Biochemist: The target is bacterial TsaE, a protein of tRNA threonylcarbamoyladenosine biosynthesis, and the binder is a 65-residue minibinder.

Target sequence: MEPIRSQSPEQTLEIAGQLAQQYPKALVLLHGGLGAGKTLFARGFARGLNIDGHVSSPSYTLMNEYRSGGRSLFHLDLYRVNCFEEVIDIGLFEILQTGNPCLVEWAERGAELQKMPHLEVCIEQPDPEAEFDRLISWTWKEP

Starting binder: SEEDERLLERARELFRRAIRENPPRALPVFYEIYKDFIDKFSEEGRERFRELVREAAREYEALRR

Backbone model:
Amino acid sequence: MEPIRSQSPEQTLEIAGQLAQQYPKALVLLHGGLGAGKTLFARGFARGLNIDGHVSSPSYTLMNEYRSGGRSLFHLDLYRVNCFEEVIDIGLFEILQTGNPCLVEWAERGAELQKMPHLEVCIEQPDPEAEFDRLISWTWKEP
Amino acid sequence: SEEDERLLERARELFRRAIRENPPRALPVFYEIYKDFIDKFSEEGRERFRELVREAAREYEALRR
């Protein structure tokens, strides 16, 4: 999949919102370094689902749930997760059983997550001097 | 309950089988077992089942190290 260039926070929000409309029930694994825009992407994804609310990084809470009109978006950060058991402890299976979309930051920490059906999204900042410039790519995986 | 106990014993067997066979897709297999069983338990049994799932995850993780 060729990356799509985003040149502003609003373009990132729009790209994420379009992906939410294409994959409204997906487990989404977000890859990107610190400050790459994963939480901004999550905000756009929520907006594409018409979920109004303050979307913020779940790095401290491990999981946030955003609700609107009978819909939910789950937003996980696995930065502090160290093993397979901790992925289960967060409530992953309960979340998946709901059929609601789930965005996961730092998914490589829960390596087994990549073996579930998922949308893999990569966000890169190719030039650190270009504050808002990003390359965004995605692939649907059924391993 | 006796039904919960039978379900727990069956689930334990399936998790141990999944771990013993060392599948490359353990998490999907654990999730399929979870889906099959979670709604069959009483409310008290569900908590015991969730603990069983965590125990299976720990056992699997220990084997992968």
């Amino acid at each position: 999949m060729e990356p799509i260039r985003s040149q502003s926070p609003e373009q990132t929000l729009e790209i994420a919102g379009q992906l939410a409309q294409q994959y409204p029930k997906a487990l989404v694994l977000l890859h990107g370094g610190l400050g790459a825009g994963k939480t901004l992407f999550a905000r756009g994804f929520a907006r594409g689902l018409n979920i109004d609310g303050h979307v913020s990084s779940p790095s401290y809470t491990l999981m946030n749930e955003y609700r609107s009109g009978g819909r939910s978006l789950f937003h996980l950060d696995l930065y502090r997760v160290n093993c397979f058991e901790e992925v289960i402890d967060i409530g992953l299976f309960e979340i998946l059983q709901t059929g609601n979309p789930c965005l996961v930051e730092w998914a490589e920490r829960g390596a087994e997550l990549q073996k579930m059906p998922h949308l893999e999204v990569c966000i890169e900042q190719p030039d650190p001097e270009a504050e808002f410039d990003r390359l965004i790519s995605w692939t649907w995986k059924e391993p | 309950s006796e039904e919960d106990e039978r379900l727990l014993e069956r689930a334990r067997e399936l998790f141990r089988r999944a771990i013993r066979e060392n599948p490359p897709r353990a998490l999907p297999v654990f999730y399929e077992i979870y889906k099959d069983f979670i709604d069959k338990f009483s409310e008290e049994g569900r908590e015991r089942f969730r603990e069983l799932v965590r125990e299976a995850a720990r056992e699997y993780e220990a084997l992968r190290r």

What does the site look like?

Structural biologist: It is largely helical, with hydrophobic Phe84, Ile88, Phe93, Leu96 and Met116 alongside charged Glu85, Asp89, Glu94, Glu112 and Lys115. The binder meets it with helices 2 and 3 and a loop. All structures and binding changes here are computed predictions, not measurements.

Biochemist: In the first round, would L27V bind better or worse than the start?

Structural biologist: Far better, by prediction, so it is kept. Leu27, in helix 2, rests against the target's Phe84, Phe93, Glu112, Leu113 and Met116. Valine retains only Phe84, Glu112 and Met116, but other contacts shift, with binder Tyr34 reaching target Gln97. A compact, beta-branched side chain may let the helix seat better.

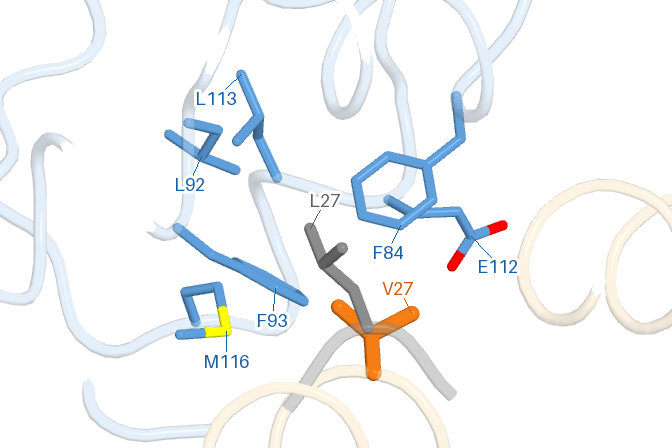
L27V near target Phe84 and Met116, with the old side chain gray, the new one orange and target residues blue. Only one of the repeated predictions is pictured each time, with dashes for its possible hydrogen bonds; the text follows the consensus of the predictions, so the two can differ.

Biochemist: Consider R58N with E61W. Does the pair raise, lower or preserve binding?

Structural biologist: It sharply lowers predicted binding. In helix 3, Arg58 loses its salt bridge to target Glu85, and Glu61's hydrogen bonds to the target backbone at Phe84 and Glu85 disappear. The binder docks differently, with Trp61 against target Phe74, Glu94 and Ile95. Neither substitution can be blamed alone.

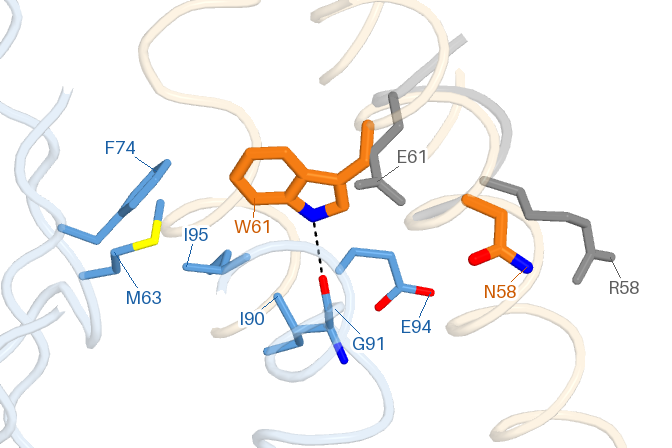
R58N and E61W near target Phe74, Glu94 and Ile95, with the old binder laid onto the new pose.

Biochemist: Is R50P better, worse or the same as the best design so far?

Structural biologist: Worse, in the model. Arg50 forms a salt bridge with target Glu94, which proline hardly reaches. Proline may also strain helix 3.

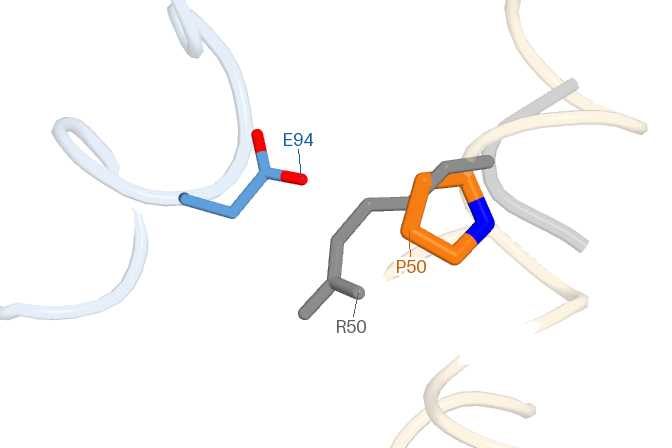
R50P beside target Glu94.

Biochemist: What is the expected outcome of Y31L?

Structural biologist: Binding is expected to be greatly impaired. Tyr31, in helix 2, lies against target Phe93, Leu96 and Met116 and hydrogen-bonds to the backbone of Leu96 and Gln97. Leucine keeps the hydrophobic partners without those bonds, and some helix 3 contacts go too. Its shape may fit poorly, though the contacts leave the cause open.

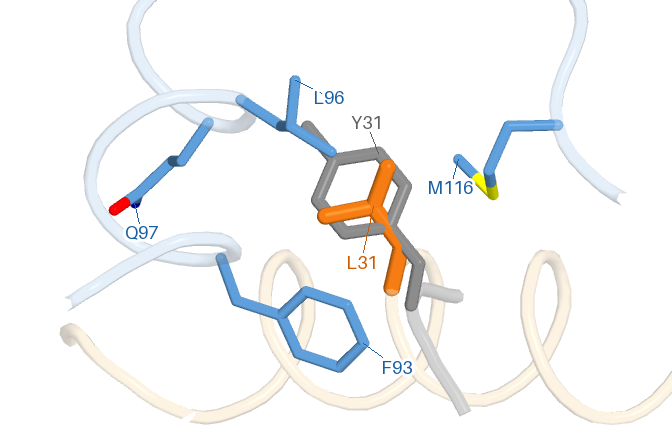
Y31L among target Phe93, Leu96, Gln97 and Met116.

Biochemist: How does R50E affect recognition of the target?

Structural biologist: Predicted recognition suffers. The salt bridge to target Glu94 gives way to neighbouring negative charges. Both replacements of Arg50 lose that pairing, which suggests it matters.

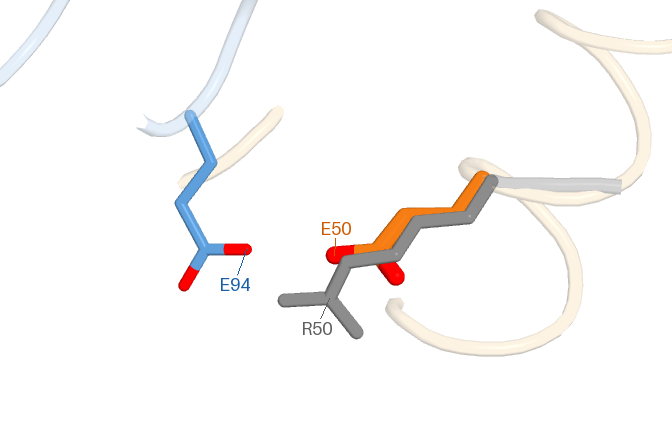
R50E beside target Glu94.

Biochemist: Is binding enhanced by D39A?

Structural biologist: No, it is predicted to be essentially unaltered. Asp39, in helix 2, only grazes target Gln97, and alanine makes no lasting contact. The best design so far still carries L27V alone.

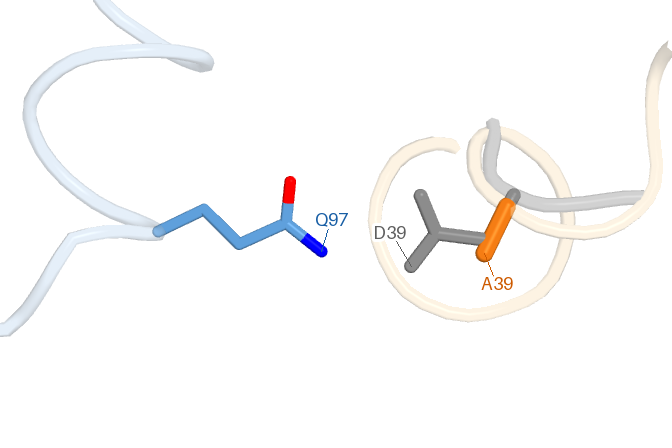
D39A with target Gln97.

Biochemist: Would R54Y bind better or worse?

Structural biologist: Far worse, as modelled. Arg54, in helix 3, lies along target Glu85, Ile88 and Asp89, forming a salt bridge with Asp89. Tyrosine touches both acids but offers no countercharge, a plausible cause. Binder Arg58 also loses its bridge to Glu85.

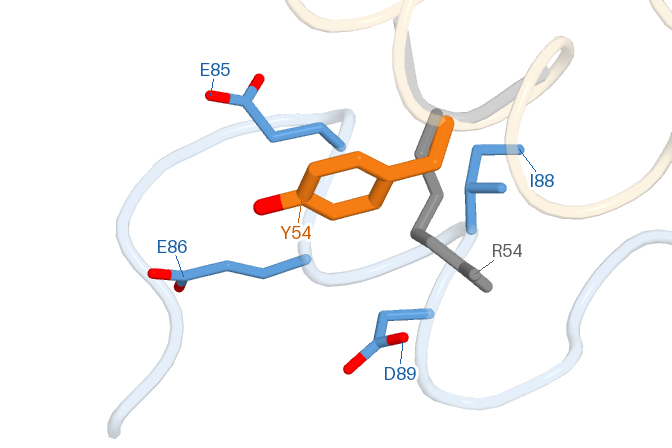
R54Y near target Glu85, Ile88 and Asp89.

Biochemist: Consider E61D. Does it raise, lower or preserve binding?

Structural biologist: It raises predicted binding and is carried forward. Like glutamate, Asp61 touches target Cys83 and Phe84 and hydrogen-bonds to the backbone of Phe84 and Glu85. Binder Phe30 and Tyr60 now regain contact with Phe84. The shorter acid may draw the surfaces together, outweighing its closeness to Glu85's negative charge.

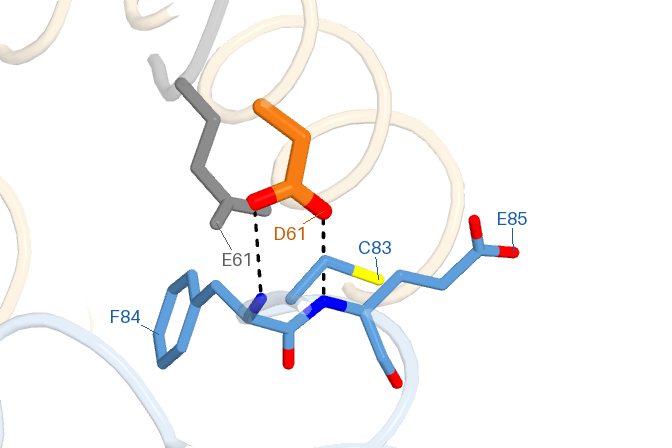
E61D beside target Cys83, Phe84 and Glu85.

Biochemist: Is Y31M better, worse or the same as this new best?

Structural biologist: About the same by prediction, so tyrosine stays. Methionine keeps contact with target Phe93, Leu96 and Met116 without tyrosine's hydrogen bonds. Those bonds therefore look dispensable, and methionine's longer, flexible chain may fit where leucine's does not.

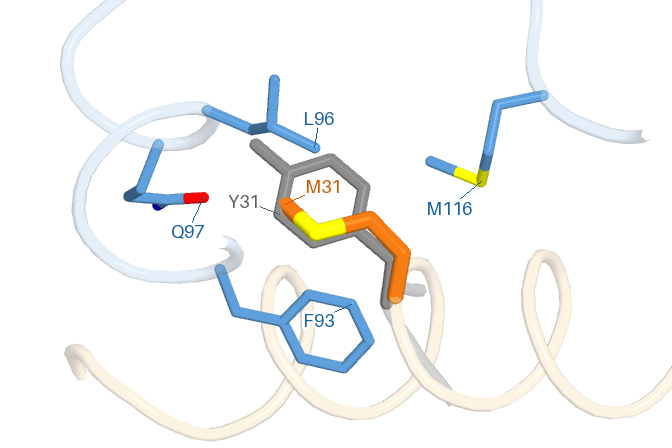
Y31M among target Phe93, Leu96, Gln97 and Met116.

Biochemist: What should we expect from Y60M?

Structural biologist: Comparable predicted binding, and it is not kept. Either side chain reaches from helix 3 to target Phe84, so an aromatic ring seems unnecessary here.

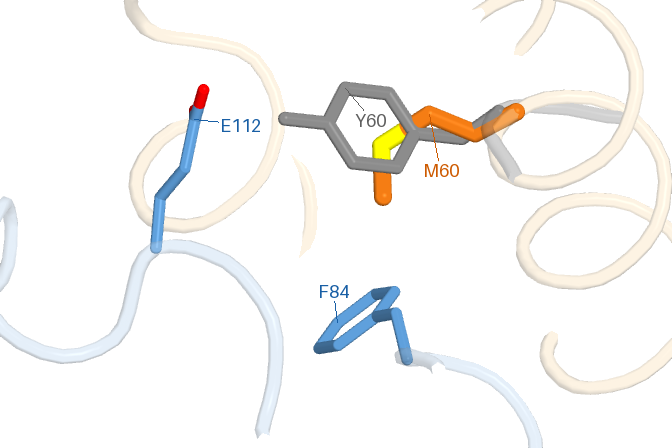
Y60M near target Phe84 and Glu112.

Biochemist: How do P24D and Y31W together affect recognition?

Structural biologist: Modelled recognition improves, and both are kept. In the binder's loop, Pro24 scarcely meets target Lys115, whereas Asp24 makes a backbone hydrogen bond with it. Trp31 gives up tyrosine's hydrogen bonds but lies against target Gln97 as well as Phe93, Leu96 and Met116. Its broad ring may suit that patch, but this round cannot divide the credit.

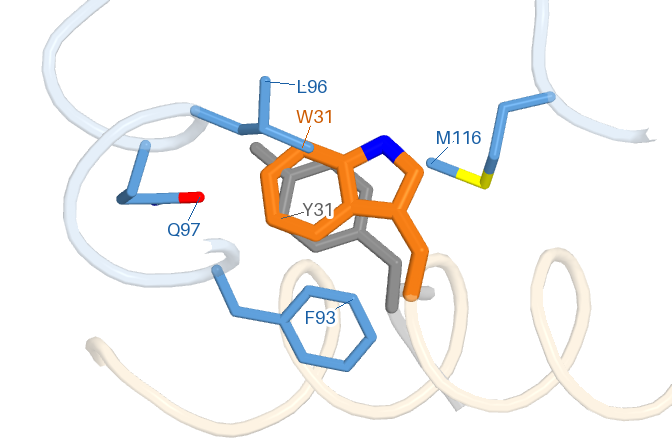
Y31W among target Phe93, Leu96, Gln97 and Met116.

Biochemist: Is binding enhanced by the reversal, D61E?

Structural biologist: No, predicted binding is diminished. Glu61 keeps the hydrogen bond to the target backbone at Phe84 but loses that at Glu85, and binder Phe30 comes off Phe84. Again, the shorter acid appears to set a better spacing.

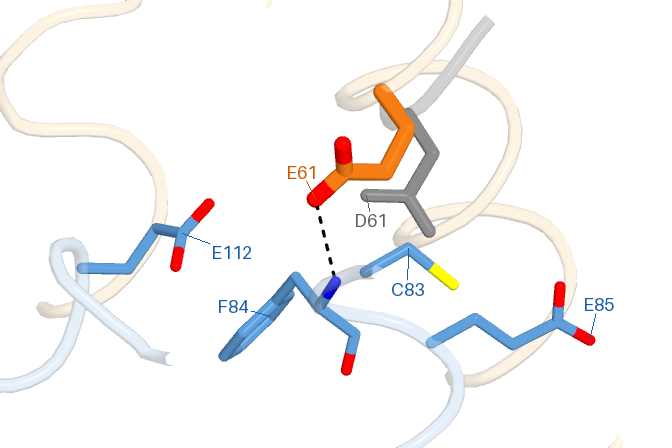
D61E near target Cys83, Phe84, Glu85 and Glu112.

Biochemist: Would R54K bind better or worse than the best design so far?

Structural biologist: Neither; the prediction is about the same, and arginine stays. Lysine preserves the salt bridge to target Asp89 and touches Ile88. Set beside the tyrosine result, this suggests positive charge is what counts.

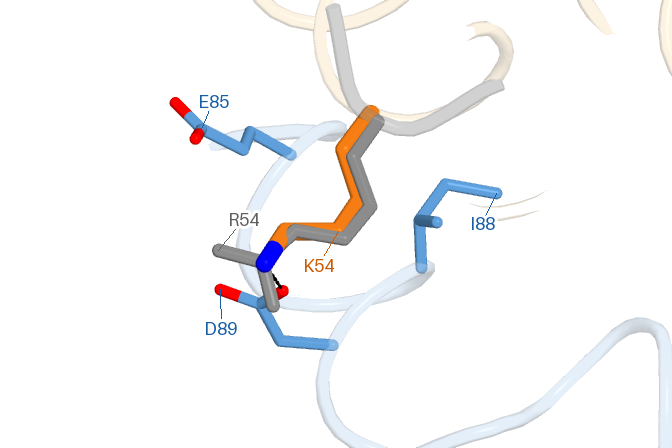
R54K near target Glu85, Ile88 and Asp89.

Biochemist: Consider D24E with D61E. What happens to binding?

Structural biologist: It falls steeply in the model. Glu24 trades the backbone hydrogen bond with target Lys115 for a salt bridge. Glu61 keeps its bonds to the target backbone but now sits near Glu112 as well as Glu85. Binder Arg25, Tyr60 and Arg64 lose contacts with target Lys115, Phe84 and Glu112, respectively. D61E probably contributes, given its effect alone, but the larger drop belongs to the pair.

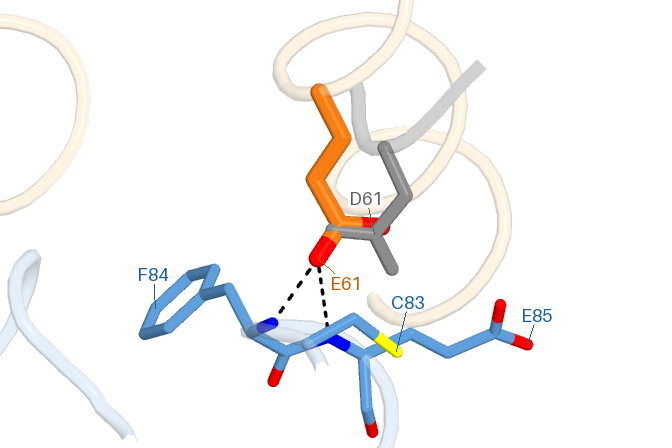
D61E beside target Cys83, Phe84 and Glu85.

Biochemist: Is R64A better, worse or the same?

Structural biologist: Much the same, as computed, so Arg64 remains. Alanine removes a salt bridge to target Glu112. At the end of helix 3, that pair may be too exposed to water to contribute much.

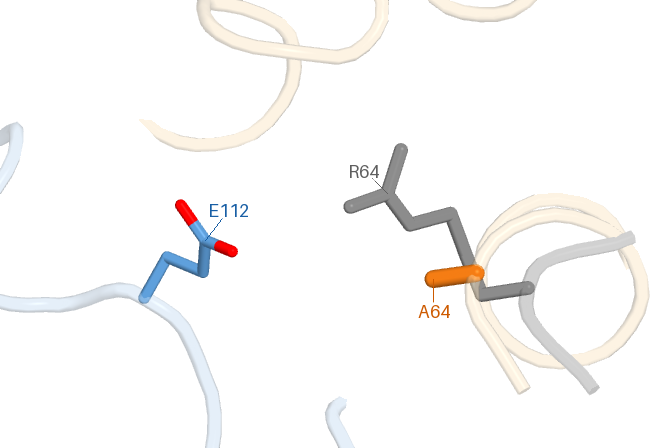
R64A with target Glu112.

Biochemist: What is the expected outcome of A57W?

Structural biologist: Predicted binding is severely impaired. Ala57, in helix 3, sits against target Phe84 and Glu85. Tryptophan reaches Phe84, Ile88 and Phe93, but binder Phe30 loses Phe84, and the loop's hydrogen bonds to target Lys115 break. The bulk probably wedges the interface out of position.

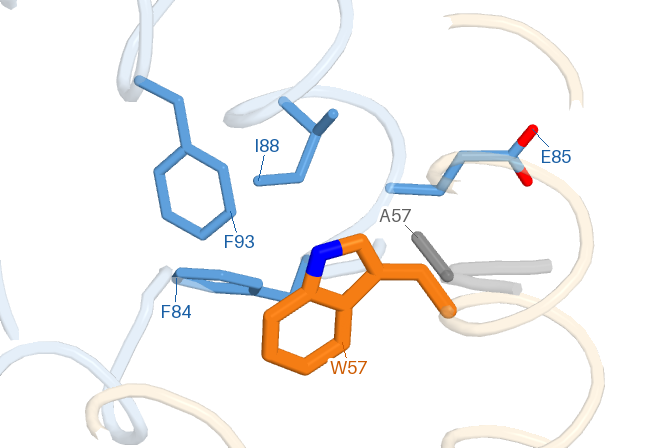
A57W among target Phe84, Glu85, Ile88 and Phe93.

Biochemist: How do D24E and V27I together affect recognition?

Structural biologist: It looks essentially the same in the model, so neither is kept. Glu24 retains the backbone hydrogen bond with target Lys115, although binder Arg25 loses its own. Ile27, beta-branched like valine, keeps target Phe84 and Met116 and adds Ala111 and Glu112, with no net gain for the pair.

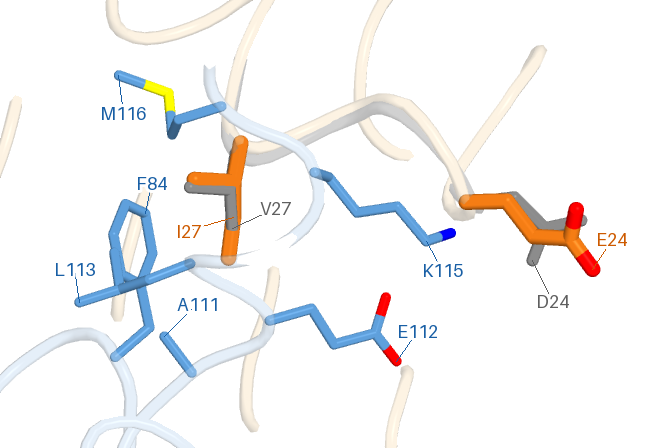
D24E and V27I near target Phe84, Glu112, Lys115 and Met116.

Biochemist: Which design is best overall?

Structural biologist: The one carrying P24D, L27V, Y31W and E61D. It is predicted to bind far better than the start, with a confidently modelled interface.

Its sequence: SEEDERLLERARELFRRAIRENPDRAVPVFWEIYKDFIDKFSEEGRERFRELVREAAREYDALRR

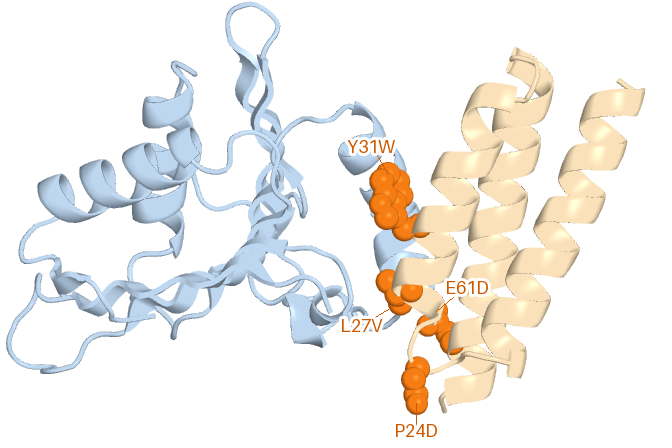
The final complex, with the target pale blue, the binder pale orange and the side chains changed by P24D, L27V, Y31W and E61D as orange spheres.

Biochemist: So what does this target want from a binder?

Structural biologist: The predictions favor a hydrophobic helix 2 face, with Val27, Pro28, Phe30, Trp31 and Tyr34 covering the target's Phe84, Phe93, Leu96 and Met116. Binder position 27 does better with valine than leucine. Position 31 accepts tyrosine or methionine, and tryptophan is favored when paired with Asp24 in the loop.

On helix 3, they favor positive charges at 50 and 54 facing target Glu94 and Asp89, a small residue at 57, and aspartate at 61 against the target backbone at Phe84 and Glu85. Binder Arg58 pairs with target Glu85, though it is never varied alone. Binder positions 39, 60 and 64 tolerate the substitutions tried. The predictions argue against leucine at 31, proline or an acid at 50, tyrosine at 54, bulk at 57 and a longer side chain at 61.